The surface covered here is a largely hydrophobic patch on a PAAR domain-containing protein from Betaproteobacteria, formed by two exposed strands and their neighbouring loops. A 92-residue minibinder lays a strand alongside each. Structures and binding outcomes alike are computed by a model of the interface, not measured.

Target sequence: MAQRPVIRKGDTTSHGGVVVTGDETVVIFGQPMARVGDQVTCPRCNGTHVIVEGIETTGSDRKTALEGMKTSCGATLIASQRFYQLG

Starting binder: DEAARLIRNNPLFVRVDEDDVYSLLVVDKNGNEIPLFTQKLSPARARRVRDFIRRNFGSAPADHDPVRVTMAQARRVLREGLGDPRVRLGPQ

Predicted starting complex, target first:
């Protein structure tokens, strides 16, 4: 399985959106880890958008979002850190 | 990679604090703690991780004080202490 960087609050999408929530119990270089169900903005698409893809991780019911995974409007998530990875 | 530079230039530490928060951190030349990763743990997980660190890397003067580690030892805490073998730390 390829390792991919974890997405955090503040990371961007391929549509120019921004991840605006995260799991405050897990912080990576000062920003909360993002999971499925976290909110994203989208300047291209109307309505409310959320992260819809993730992988299971220890200690949480909500899957963890990785670079390249999708939002509900079809945008892909872009990581801003490459130190903390999952696969 | 900013994380790699911090680790190269500063000593690395691990700690489970009084609030059961696990931290991987560096201490810079001015004595500032710079957290690289933190995770709030359940009380039971926090005790197991604290005991793992004490057993394997020596004890600090107080139970919540940071313990100096190598990056390899920090990875062991994630794998064996926290039980999360899928996490990789370090530059790509």
């Amino acid at each position: 399985m390829a390792q991919r960087p974890v997405i955090r609050k503040g990371d961007t999408t391929s549509h120019g959106g921004v991840v605006v929530t995260g799991d405050e119990t897990v912080v990576i270089f000062g920003q909360p880890m993002a999971r499925v169900g976290d909110q994203v903005t989208c300047p291209r698409c109307n309505g409310t958008h959320v992260i819809v893809e993730g992988i299971e991780t220890t200690g949480s019911d909500r899957k963890t979002a990785l670079e390249g995974m999708k939002t509900s409007c079809g945008a892909t998530l872009i990581a801003s850190q490459r130190f903390y990875q999952l696969g | 990679d900013e994380a790699a530079r911090l680790i190269r230039n500063n000593p690395l530490f691990v700690r489970v604090d009084e609030d059961d928060v696990y931290s991987l951190l560096v201490v810079d030349k001015n004595g500032n703690e710079i957290p690289l990763f933190t995770q709030k743990l359940s009380p039971a997980r926090a005790r197991r991780v604290r005991d793992f660190i004490r057993r394997n890397f020596g004890s600090a003067p107080a139970d919540h004080d940071p313990v100096r580690v190598t990056m390899a030892q920090a990875r062991r805490v994630l794998r064996e202490g926290l039980g999360d073998p899928r996490v990789r730390l370090g530059p790509q």

Binder strand 3 (L36 to K40) makes backbone hydrogen bonds with target T25, V27 and F29. Binder R88 and G90, in and just after strand 4, do the same with target Q85 and F83. Each mutant is made from the current lead, initially this starting design, and all mutations are in the binder.

The M71Q/V87I mutant has lower predicted affinity than the current lead. In helix 3, M71 rests against target F83, a contact the polar glutamine does not keep. On strand 4, isoleucine meets target Y84 and L86 just as valine does. Losing the methionine contact is the likelier cause, though the mutations are not tested apart.

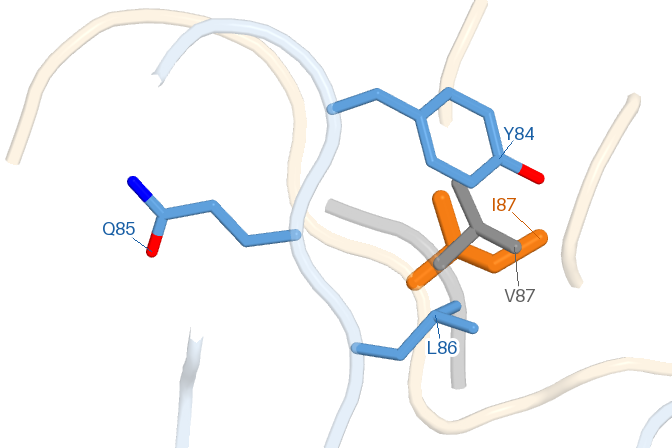
V87I beside target Y84, Q85 and L86, with the old side chain gray, the new one orange and target residues blue. In every panel, a dashed line is a polar contact in that particular model; the text goes by what most predictions agree on, which may be fewer bonds.

The A3E/T38S mutant is predicted to bind about as well as the lead. Glutamate in helix 1 keeps alanine's contacts with target F29 and F83. Serine keeps the hydrogen bond to target V27, which uses the backbone and so does not need threonine's methyl group. Neither mutation is kept.

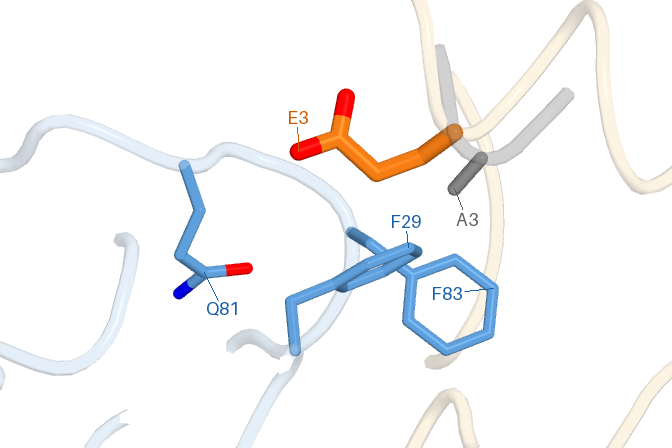
A3E near target F29, Q81 and F83.

With L36F and F37Y, modelled engagement of the target is reduced. F36 reaches target F83 as well as F29, while binder A3 loses F83. Y37 still lies against target V26, I28 and Y84. The larger ring at 36 may crowd helix 1, or the new hydroxyl at 37 may suit its greasy surroundings poorly.

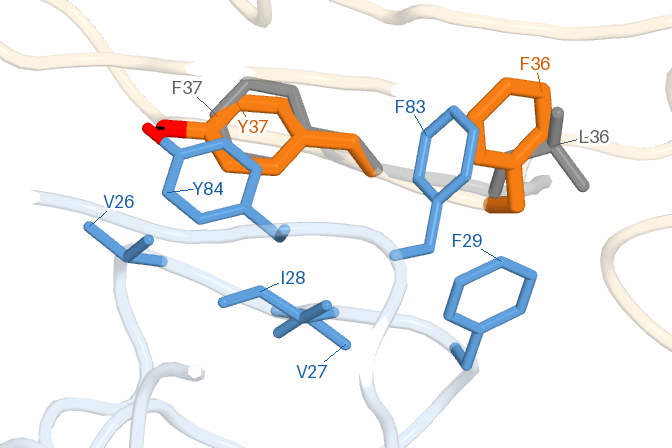
L36F and F37Y among target V26, I28, F29, F83 and Y84.

Bearing Q39L and M71K, the binder is expected to bind much less strongly. Leucine preserves strand 3's contact with target V26, but lysine gives up target F83. Two polar replacements of M71 have now lost that contact, suggesting that a nonpolar side chain belongs there.

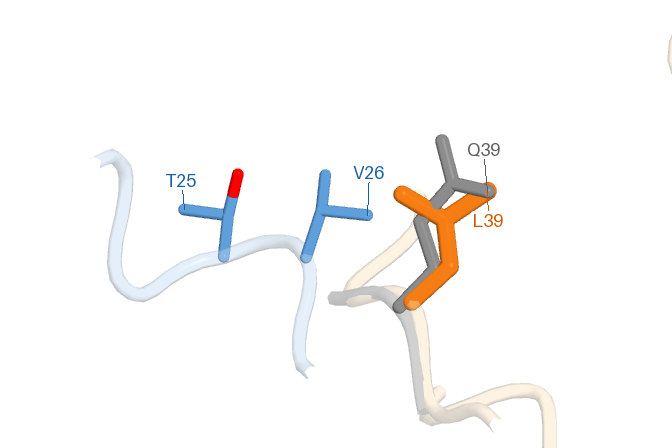
Q39L next to target T25 and V26.

Mutant L36R/P91I has far lower predicted affinity. Arginine retains the backbone bond and contact with target F29, but brings a charge to an aromatic patch, and binder A3 loses target F83. Loop residue 91 remains peripheral, although replacing proline may also loosen the chain.

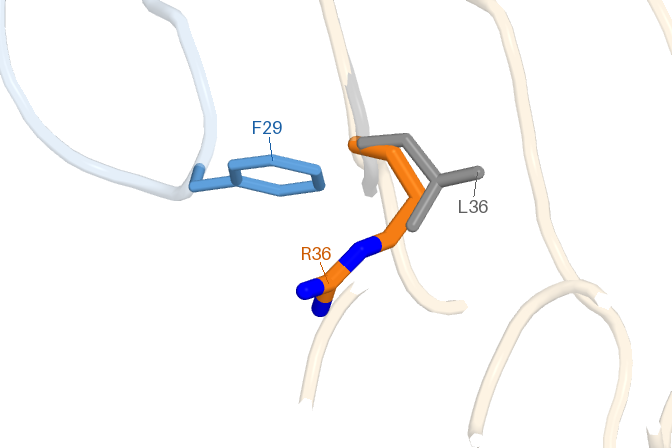
L36R against target F29.

The D84F/R86K mutant is predicted to bind worse. In the loop before strand 4, D84 only grazes target T58, whereas phenylalanine reaches target M33, T57 and L86. Lysine trades arginine's hydrogen bond to the target E56 backbone for contacts with target Q3 and G87. Further contacts appear elsewhere, so the loss has no obvious explanation: a busier interface need not be a better one.

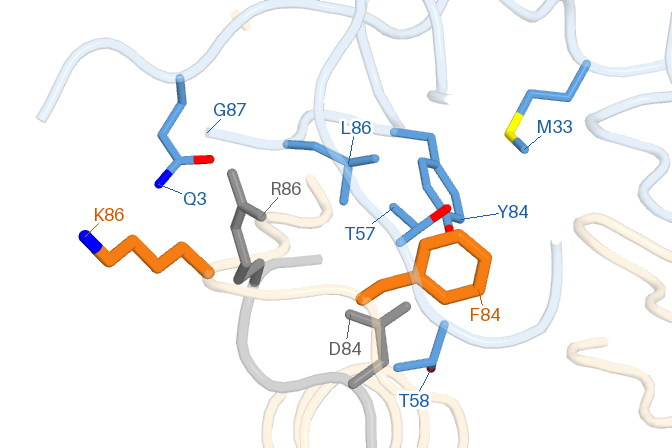
D84F and R86K with target Q3, M33, T57, T58, L86 and G87.

With T38S and L78H, modelled engagement improves. S38 keeps the backbone bond to target V27. In helix 3, histidine brushes target Y84, where leucine makes no lasting contact, and binder E2 and L6 now meet target F29. Since T38S changes little alongside A3E, L78H may matter more, but it is not isolated. This mutant becomes the current lead.

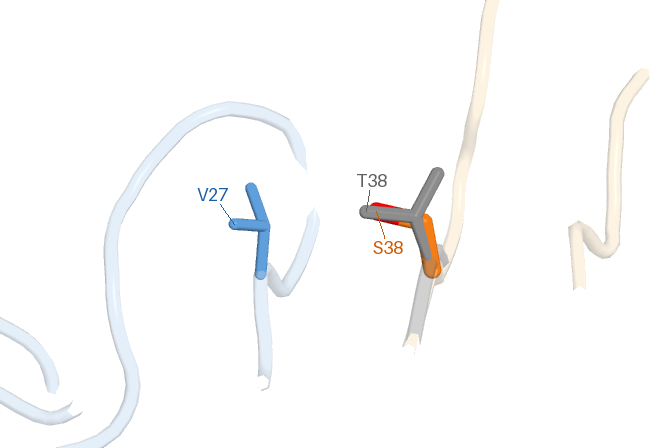
T38S opposite target V27.

Bearing L36Y and D84S, the binder is expected to bind much less strongly than the new lead. L36 now touches both target F29 and F83; tyrosine keeps only F29, and binder A3 also loses F83. Serine, like aspartate, just skims target T58. A bulky, polar ring at 36 plausibly disturbs the fit around the two phenylalanines.

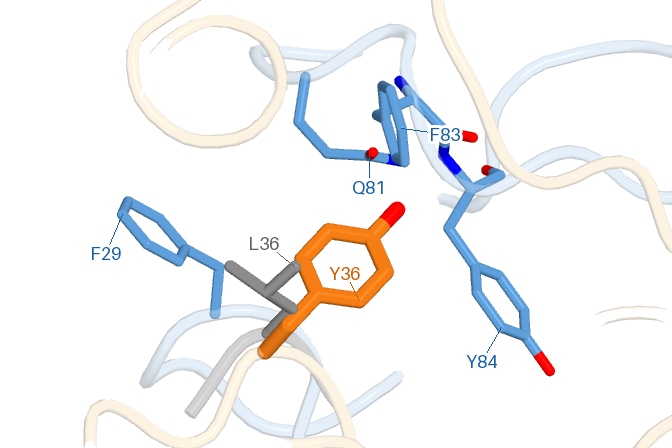
L36Y near target F29, Q81, F83 and Y84.

Mutant F37T/L89F has far lower predicted affinity. The small threonine still meets target I28 and Y84 but no longer reaches V26. On strand 4, phenylalanine keeps leucine's contacts with target F83 and Y84, while binder V87 loses Y84. An underfilled site at 37 and crowding at 89 could both contribute.

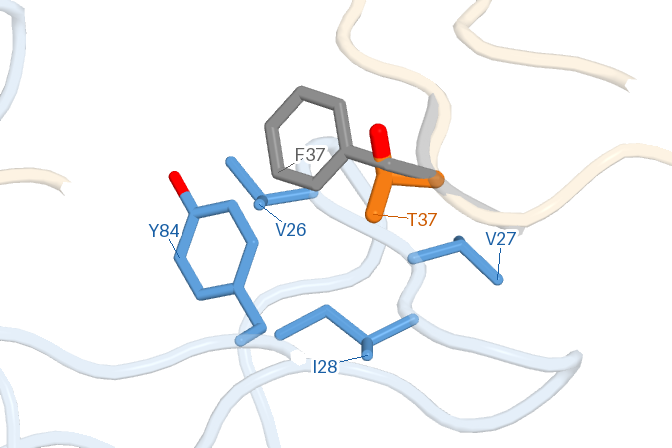
F37T facing target V26, V27, I28 and Y84.

The V21I/R47A mutant is predicted to bind about as well as the lead. These positions, in strand 2 and helix 2, make no sustained contact with the target before or after, which fits the result. Neither mutation is carried forward.

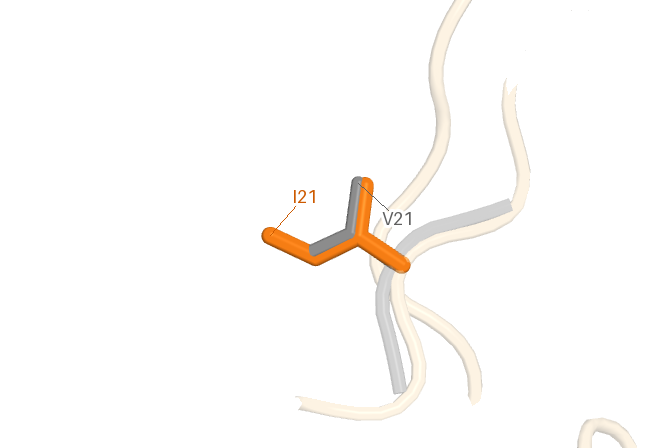
V21I, with no target residue close enough to be drawn.

With L24V and K40P, modelled engagement is greatly reduced, and the binder can no longer be placed reliably on the target. In the lead, L24 on strand 2 touches target F83, and K40 pairs its backbone with target T25. Proline lacks an amide hydrogen and fits strands poorly, so it may break that pairing, while the shorter valine may fall short of F83. Both explanations remain conjecture.

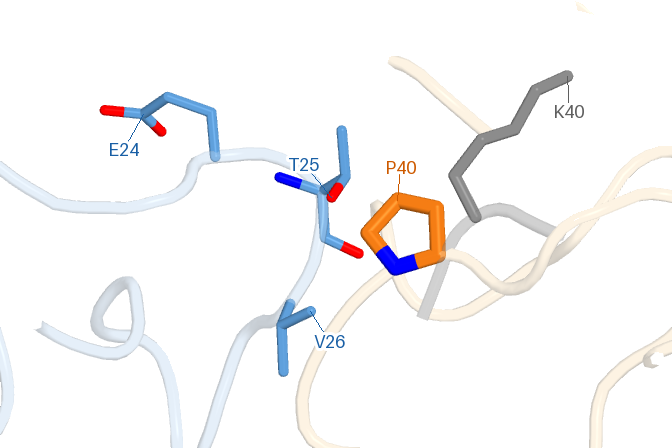
K40P, laid onto the earlier design's pose, near target E24, T25 and V26.

Bearing L6M and L89Y, the binder is expected to bind much less strongly. Methionine in helix 1 makes only glancing contact with target F29, which leucine leans on, and binder E2 loses F29 too. Y89 still contacts target F83 and Y84. This second setback with a ring at 89 hints that the space suits something smaller.

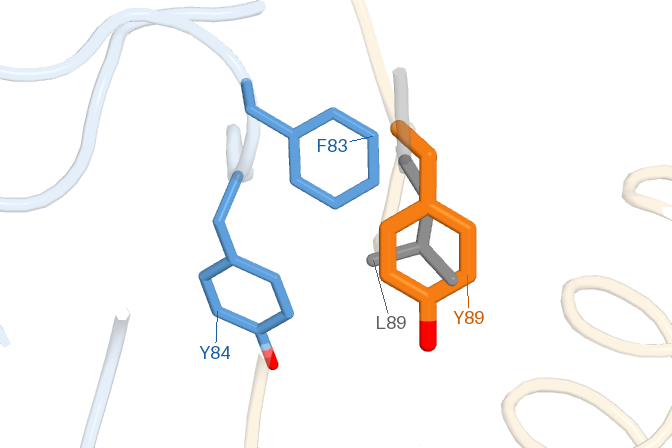
L89Y against target F83 and Y84.

Mutant L89V/G90F has lower predicted affinity. Valine still touches target F83 and Y84, and F90 keeps the backbone bond to F83, so the contacts do not explain the drop. Valine may fill the space less well, or the loop may need glycine's flexibility.

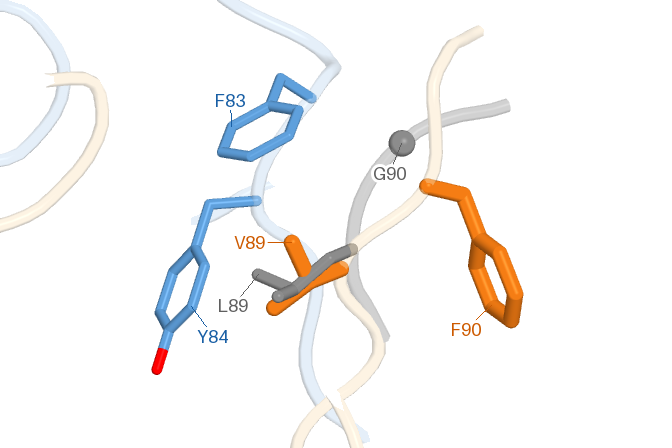
L89V and G90F beside target F83 and Y84.

The L36V/Q39R mutant is predicted to bind worse. V36 retains leucine's partners, and R39 stays on target V26 while adding a hydrogen bond to the target T58 backbone. However, binder E2 and L6 both lose target F29. The shorter valine may support helix 1 less well in this corner.

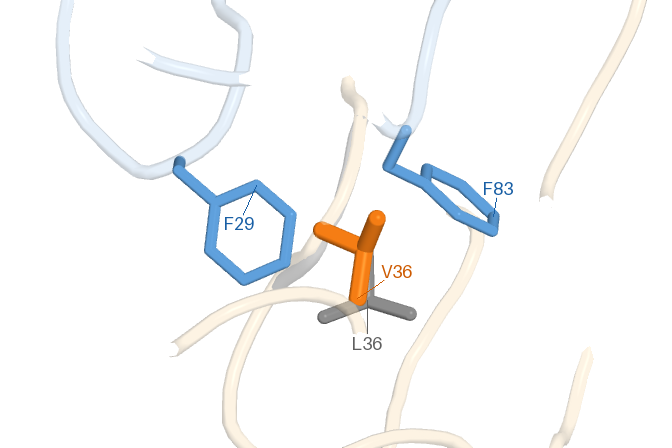
L36V near target F29 and F83.

With L6F and F37W, modelled engagement is greatly reduced. Neither F6 nor binder E2 holds contact with target F29. Tryptophan meets the same target residues as phenylalanine, V26, I28 and Y84, but its larger ring may shift the binder out of position.

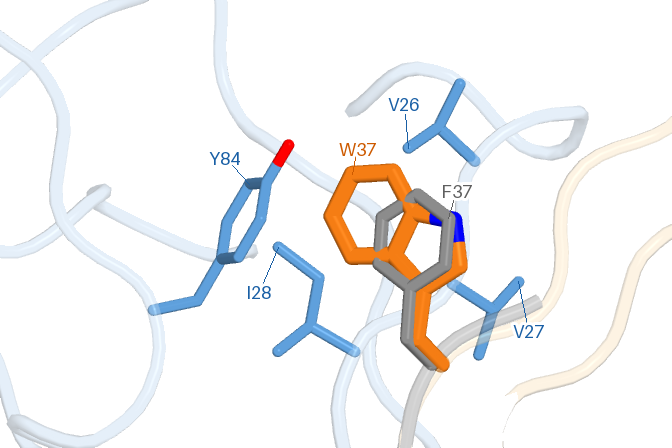
F37W among target V26, V27, I28 and Y84.

Bearing L6F and Q39E, the binder is expected to bind with about unchanged strength, and the lead stands. Here F6 does rest on target F29, and glutamate, similar in shape to glutamine, keeps target V26. Because L6F is tolerated here, F37W is the likelier source of the preceding loss.

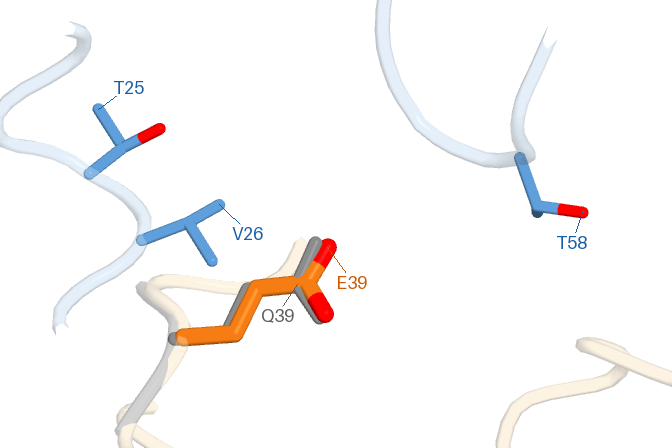
Q39E near target T25, V26 and T58.

Mutant V21I/L89I has higher predicted affinity. Position 21 remains away from the target, and I89 meets target F83 and Y84 as leucine does. Isoleucine keeps leucine's volume and adds the β-branching that favors strands, which could improve the fit without new partners. V21I changes little alongside R47A, so L89I is the more probable contributor. Both mutations pass into the current lead.

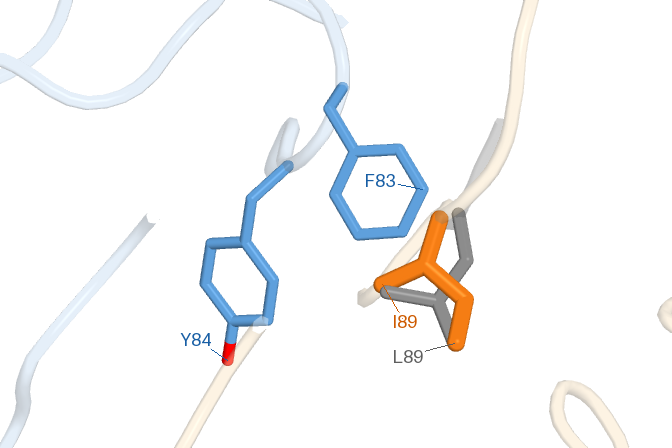
L89I against target F83 and Y84.

The L6Y/F37H mutant is predicted to bind much worse than this lead. Tyrosine makes only slight contact with target F29. Histidine keeps target Y84 but loses V26 and I28, suggesting that a smaller, polar ring cannot cover their hydrophobic side chains as phenylalanine does.

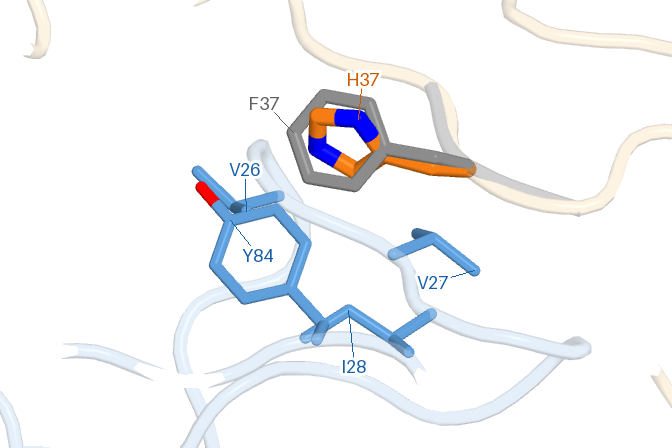
F37H facing target V26, V27, I28 and Y84.

The best design overall carries V21I, T38S, L78H and L89I. Its interface is modelled with confidence, and it is predicted to bind far better than the starting design.

Final binder: DEAARLIRNNPLFVRVDEDDIYSLLVVDKNGNEIPLFSQKLSPARARRVRDFIRRNFGSAPADHDPVRVTMAQARRVHREGLGDPRVRIGPQ

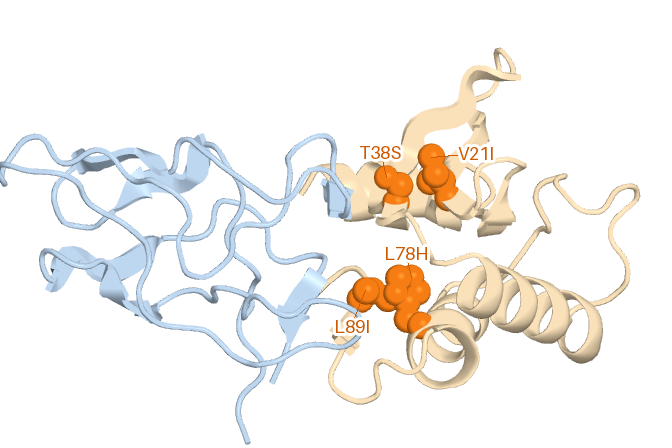
The final complex, with the target pale blue, the binder pale orange and side chains that differ from the start as orange spheres.

The predictions favor a binder that pairs its backbone with both target strands, through binder positions 36, 38 and 40 on one side and 88 and 90 on the other, and covers the hydrophobic surface with closely sized side chains. Since every mutant changes two residues, the preferences at single positions are inferences.

At binder position 37, phenylalanine is favored for spanning target V26, I28 and Y84. Position 36 prefers leucine against target F29 and F83, and position 89 a medium aliphatic side chain, best isoleucine, against target F83 and Y84. Binder A3, L6, I7 and L24 complete the cover of the two target phenylalanines. Methionine at 71 is worth retaining, and serine at 38 with histidine at 78 is favored as a pair. Binder positions 3 and 39 appear to tolerate glutamate.

The changes to avoid, by these predictions, are proline in the paired strand, rings or charge at 36, rings at 89, polar residues at 71, and smaller, larger or more polar replacements at 37. Extra contacts alone do not raise predicted affinity; this surface appears to reward side chains that fit while leaving their neighbours in place.